Scientist: A glutamate stands out at this site, on a loop with a second glutamate right beside it. The target is an allophanate hydrolase C-terminal domain-containing protein, and the binder is a nanobody, numbered sequentially.

Target: MFQLAVAGAHLTGLPLNYQLTELGAKLVKTVRTAPVYKMYSLGPKPALIRQPEGTPGGSLELELWEMPIEKVGFFLRDGVKEPLGIGDVLLEEGSVVKGFIGEAYAVAAAPDITHHGGWRAYLAASQK

Starting nanobody: QVQLVESGGGSAQPGGSLRLSCAVSGSIDVILLKGWFRQAPGKQRELVARISRSGTYTNYADSVKGRFTISRDNGWNTVYLQSNSLKPEDSAVYYCNVRGYSSARYEVYDYWGQGTQVTVSS

Predicted structure:
């Protein structure tokens, strides 16, 4: 099994979640990043950006999913699109998992939504 | 540089309570968790409890669940262990622990206090 942390459109109940469930992936739990990240809105999806040493960040809510290892290539091909990629994400308890990260160029003019604590909370606040 | 100062140890009767405190100072790149481990004579150091800055992540040893509570002050400077319903088996040196992360080395580090003795009479 391969574990993957998702931050945006792949969350339970959101539009791209089917890309996980169609590959037989299962939700494991909700997790939070270590307090060294910022989250930006790209419109339909967020970008999670690790902050350099000494720069303030936040702790963002993610979902940890597990999928059959033999399905990972299909997910990378179909579910991971520019300006996002997959890299190491440091969790609040010190473990590292693979998860969605954003390209730096994509957030230069994007709104910083870190204070909401996660994409789901941001979307809820935005509907009001 | 980094200092972890424990207080609140001492002696207790079975069923009694102690409140341990750890004040953390100094420069750590990223602080992930703060908490407590303990070591009895002839035994390995074991986790007691850990907590994250936000308080949303906590981890307790099975042997202390329901009896011990970890907490922290609003400034993330001090962590506390409220140790209730103490048993003779809880007798140990209790060590404050800080789990940090080095961005320069991409690795987790642990910092340790000097320890404070907790003795529960049999």

How should I read the outcomes?

Colleague: As informed guesses, since every structure and effect on binding is computed and none is measured. In the starting model, the binder's CDR2 meets target Glu92 and Glu93. CDR1 lies against target Val36, Glu53 and Glu93, and CDR3 against Leu90 and Gly94.

Scientist: What does Leu32→Tyr do in the binder's CDR1?

Colleague: Predicted affinity is lower. Leu32 only grazes the target around Ala34, Pro35 and Leu90, and with tyrosine the nanobody has no reliable placement. The larger ring may not fit there.

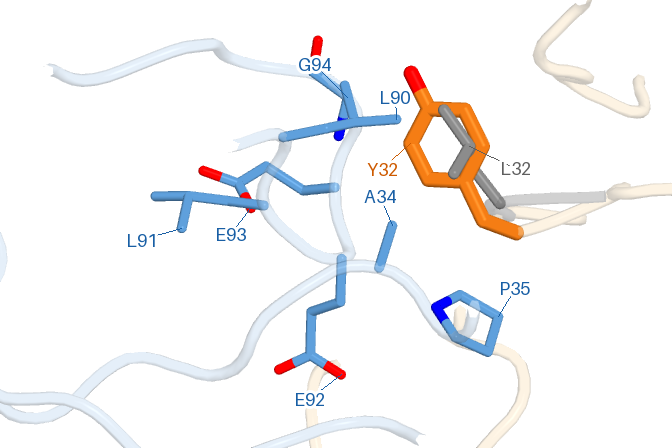
Leu32→Tyr, overlaid on the earlier pose near target Ala34, Pro35 and Leu90, with the old side chain gray, the new one orange and target residues blue. These views use one predicted model apiece and draw its polar contacts as dashes; only those that persist from model to model count as bonds in the text.

Scientist: And Asp29→Asn/Val30→Phe, in the same loop?

Colleague: That is expected to reduce affinity. Binder Asp29 sits against the like-charged target Glu53, and Val30 rests on target Val36. Asparagine removes a repulsion, yet the binding mode becomes uncertain. Phenylalanine may be too bulky, though the two effects can't be separated.

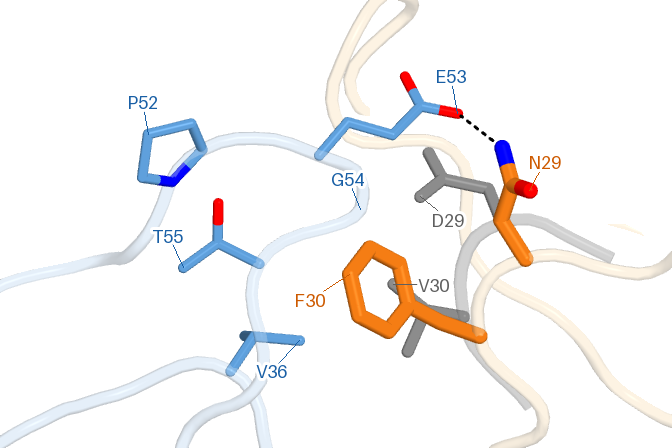
Asp29→Asn/Val30→Phe beside target Val36 and Glu53.

Scientist: How about Ser52→Phe/Tyr101→Trp?

Colleague: Computed binding goes down, with no dependable pose. In CDR2, Ser52 hydrogen-bonds to target Glu92, which phenylalanine's side chain cannot do. In CDR3, Tyr101 leans on target Leu90, where tryptophan would need more room. Either could be responsible.

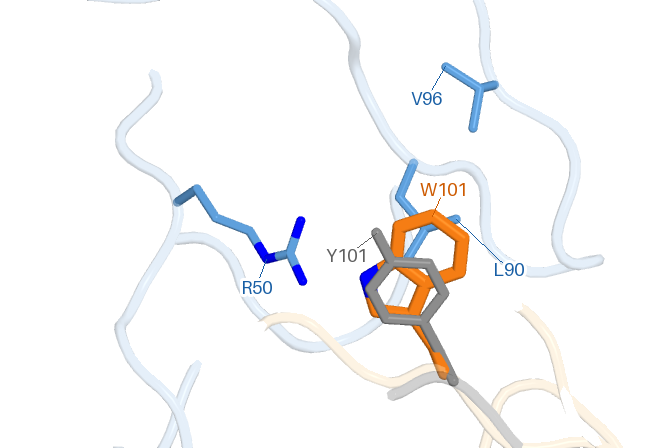
Tyr101→Trp, overlaid on the earlier pose near target Arg50 and Leu90.

Scientist: What happens with Asp29→Arg/Thr56→Asn?

Colleague: It is a poorer predicted binder. Arginine could in principle pair with target Glu53, but no trustworthy complex emerges to show it. The variant also changes CDR2's Thr56, which brushes target Arg32 and Glu92, so the charge reversal isn't tested alone.

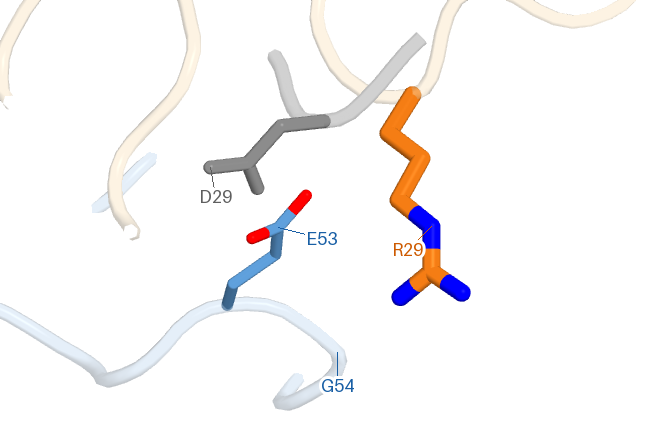
Asp29→Arg near target Glu53 and Gly54.

Scientist: And Tyr57→Ile by itself?

Colleague: Predicted affinity drops. This CDR2 ring lies against target Glu92 and Glu93, and with isoleucine the docking is unresolved. A flat ring with a polar tip probably covers those glutamates better than a branched hydrocarbon does.

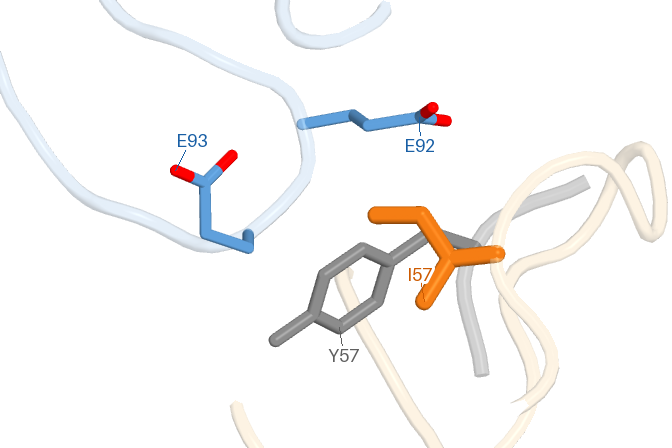
Tyr57→Ile beside target Glu92 and Glu93.

Scientist: What about Gly100→Leu in CDR3?

Colleague: That is expected to enhance affinity, and it becomes the current lead. Neither residue touches the target consistently, so contacts don't explain the gain. Replacing a flexible glycine might steady the loop.

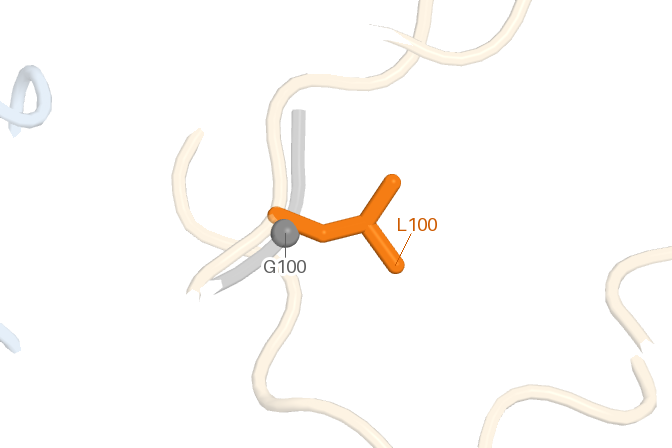
Gly100→Leu, with no target residue close enough to draw.

Scientist: On that background, what does Leu32→Phe/Tyr57→Trp do?

Colleague: Computed binding falls sharply. In the current lead, Leu32 rests on target Ala34 and Tyr57 on the glutamate pair, while the variant has no settled position. Both side chains grow, so crowding is plausible at either spot.

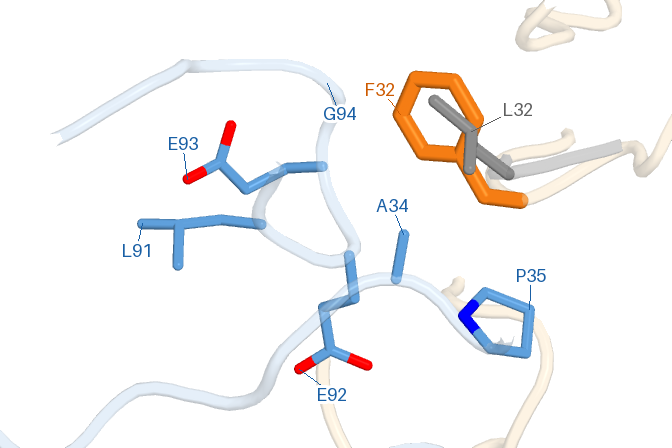
Leu32→Phe, overlaid on the earlier pose near target Ala34, Pro35 and Glu92.

Scientist: And Lys34→Met/Ser103→Tyr?

Colleague: Predicted affinity is higher, and both mutations join the current lead. At CDR3 position 103, serine only lies against target Glu53. Tyrosine keeps that contact, extends onto Pro52 and hydrogen-bonds to the Gln51 backbone. Aromatic rings sit well on proline, so this is an appealing explanation. Still, CDR1 position 34 could contribute indirectly, though neither residue there makes a lasting target contact.

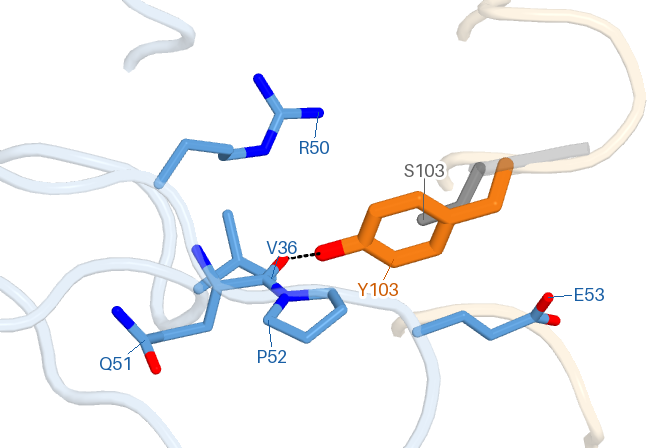
Ser103→Tyr beside target Gln51, Pro52 and Glu53.

Scientist: How does Val30→Tyr/Tyr103→Trp fare?

Colleague: It is a much poorer predicted binder, and its placement is unreliable. Tryptophan lacks the hydroxyl of Tyr103, the residue that bonds to target Gln51. Tyrosine at binder position 30 puts a ring where a compact valine meets target Val36. Either or both may be too large.

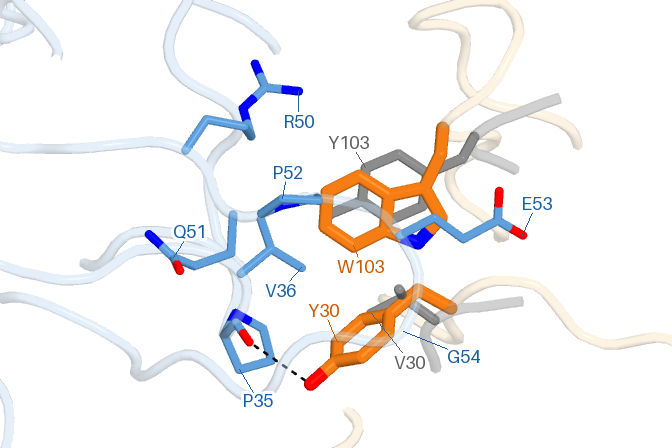
Val30→Tyr/Tyr103→Trp near target Val36, Gln51, Pro52 and Glu53.

Scientist: What about Ser52→Leu/Ser54→Lys in CDR2?

Colleague: That is expected to reduce affinity greatly. Both serines hydrogen-bond to target Glu92 in the current lead, and without them no clear binding mode remains. Leucine has no side-chain donor, and lysine, despite its complementary charge, may be too long to stand in for a short hydroxyl.

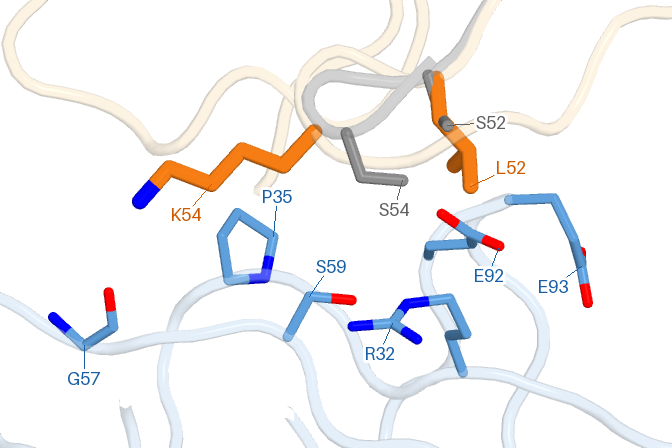
Ser52→Leu/Ser54→Lys, overlaid on the earlier pose near target Arg32 and Glu92.

Scientist: And Leu33→Lys/Ser52→Arg?

Colleague: Computed binding goes down steeply. CDR1's Leu33 lies against target Glu93, and Ser52 bonds to Glu92. Positive charges look like natural partners for both, yet the variant gives no credible pose. Close fit seems to matter more here than charge.

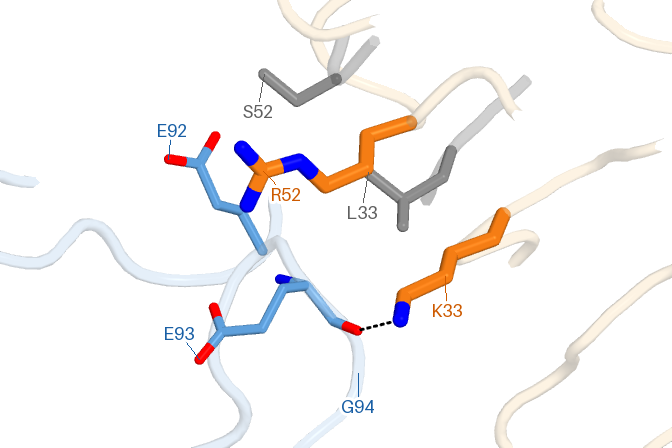
Leu33→Lys/Ser52→Arg beside target Glu92 and Glu93.

Scientist: What does Tyr103→Glu do?

Colleague: Predicted affinity is far lower. The glutamate still touches target Glu53 and finds a hydrogen bond to the backbone of target Gly54, but the Gln51 bond and the Pro52 contact disappear. It also brings negative charge close to Glu53. The lost contacts and the repulsion probably outweigh the new bond.

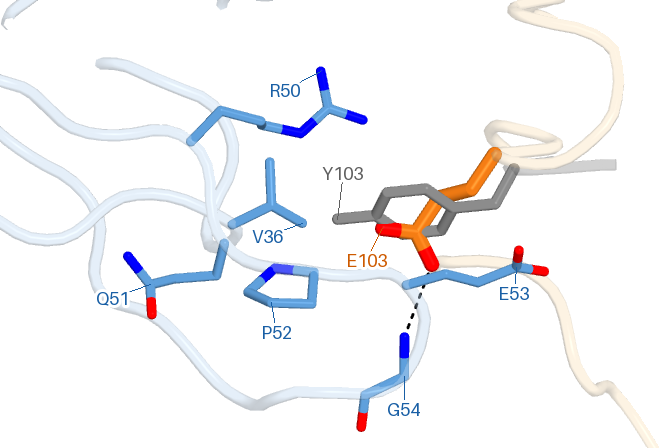
Tyr103→Glu near target Gln51, Pro52, Glu53 and Gly54.

Scientist: How about Val30→Gly/Val108→Thr?

Colleague: This one is a far poorer predicted binder, with no well-defined complex. Glycine removes the side chain that meets target Val36 and may loosen CDR1. Threonine is a milder change, adding a hydroxyl where CDR3's Val108 rests on target Gly94, but this pair alone can't assign the loss.

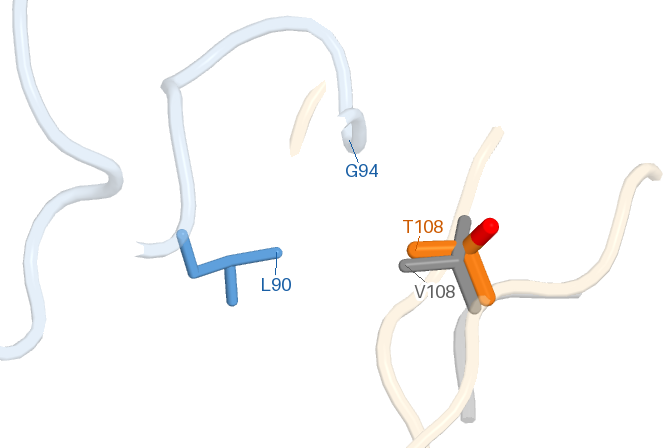
Val108→Thr near target Leu90 and Gly94.

Scientist: And Arg99→Met/Val108→Thr?

Colleague: Computed binding goes up, and both enter the current lead. CDR3's Arg99 gives up a hydrogen bond to the backbone of target Glu93, and methionine only skims Glu93 and Gly94. Thr108 keeps the Gly94 contact. Elsewhere, binder Thr56 now rests on target Arg32 and hydrogen-bonds to Glu92, so the gain may come from a small shift in seating. Neither mutation can take sole credit, but threonine's acceptance here points toward Gly30 as the previous variant's problem.

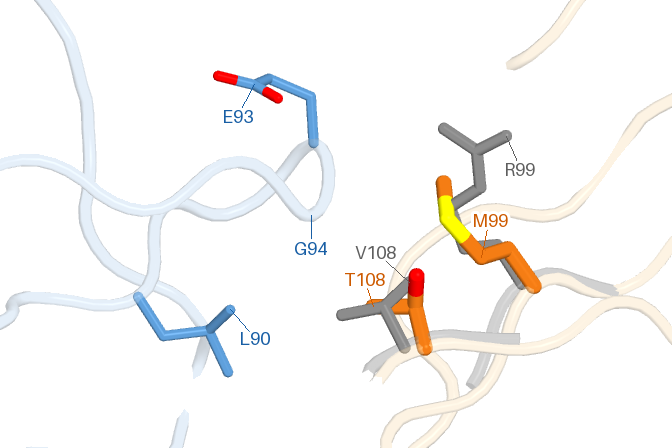
Arg99→Met/Val108→Thr near target Leu90, Glu93 and Gly94.

Scientist: What happens with Ser54→Gly?

Colleague: Predicted affinity is much lower. The serine's hydrogen bond to target Glu92 vanishes, and glycine makes no stable contact in its place. Binder Tyr103 picks up a contact with target Arg50, apparently too little to compensate. As a lone mutation, this is good evidence that the hydroxyl matters, though added flexibility could also play a part.

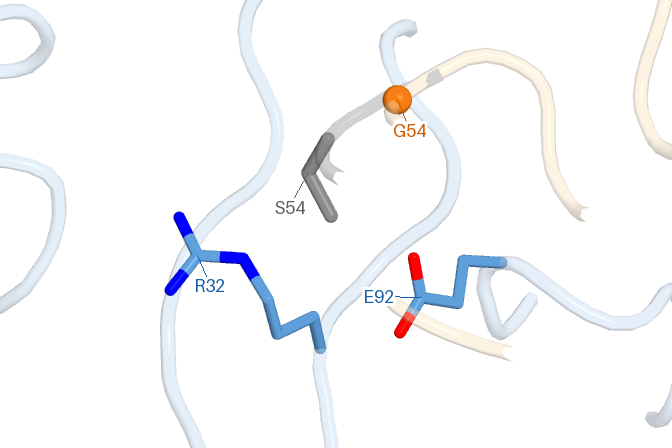
Ser54→Gly near target Arg32 and Glu92.

Scientist: And Ser54→Gly/Tyr103→Phe?

Colleague: That is also expected to reduce affinity substantially. Position 54 again loses its bond to target Glu92. Phenylalanine touches target Val36 and Glu53 but lacks tyrosine's Gln51 bond and Pro52 contact, and binder Arg53 comes away from target Pro35. Since Ser54→Gly alone already causes a large predicted loss, phenylalanine's share is unclear.

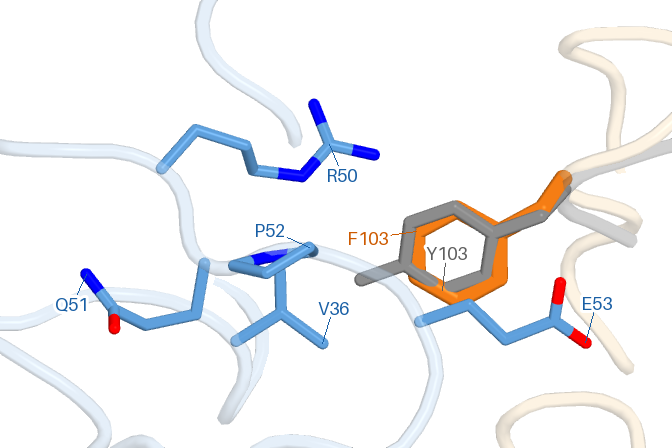
Tyr103→Phe near target Val36, Gln51, Pro52 and Glu53.

Scientist: Which design comes out best overall?

Colleague: The one carrying Lys34→Met/Arg99→Met/Gly100→Leu/Ser103→Tyr/Val108→Thr. It is a far better predicted binder than the start, although its modelled interface is only moderately certain.

Final nanobody: QVQLVESGGGSAQPGGSLRLSCAVSGSIDVILLMGWFRQAPGKQRELVARISRSGTYTNYADSVKGRFTISRDNGWNTVYLQSNSLKPEDSAVYYCNVMLYSYARYETYDYWGQGTQVTVSS

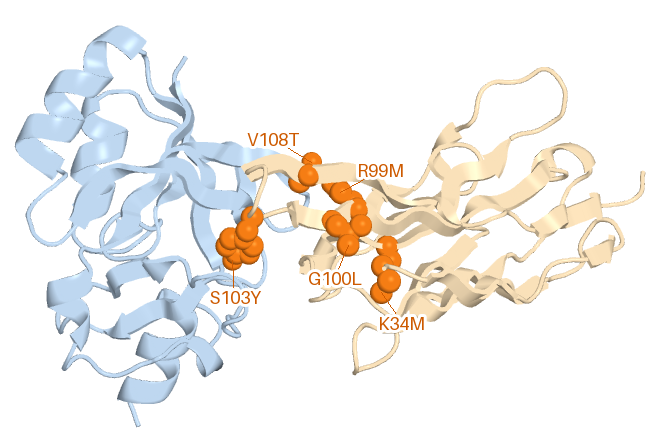
The whole final complex, with the target pale blue, the binder pale orange and the side chains that differ from the start as orange spheres.

Scientist: So what does this target want from a binder?

Colleague: The predictions favor short hydroxyl side chains around target Glu92, supplied by binder Ser52, Ser54 and Thr56, with Tyr57 covering the glutamate pair and Leu33 against Glu93. They favor tyrosine at binder 103, reaching target Gln51 and Pro52, and they retain Tyr101, which lies on target Leu90 and hydrogen-bonds to Arg50 in the final model. Compact side chains suit binder 30, against target Pro35 and Val36, and binder 108, against Gly94. Leucine at binder 100 helps without a steady contact.

They disfavor removing the hydroxyl at binder 54, an acid at 103, isoleucine at 57 and tyrosine at 32. On weaker evidence from paired mutations, avoid rings or glycine at binder 30, bulk at 52, and long positive side chains facing the target's glutamates, where the predictions favor a close fit and short hydrogen-bond donors.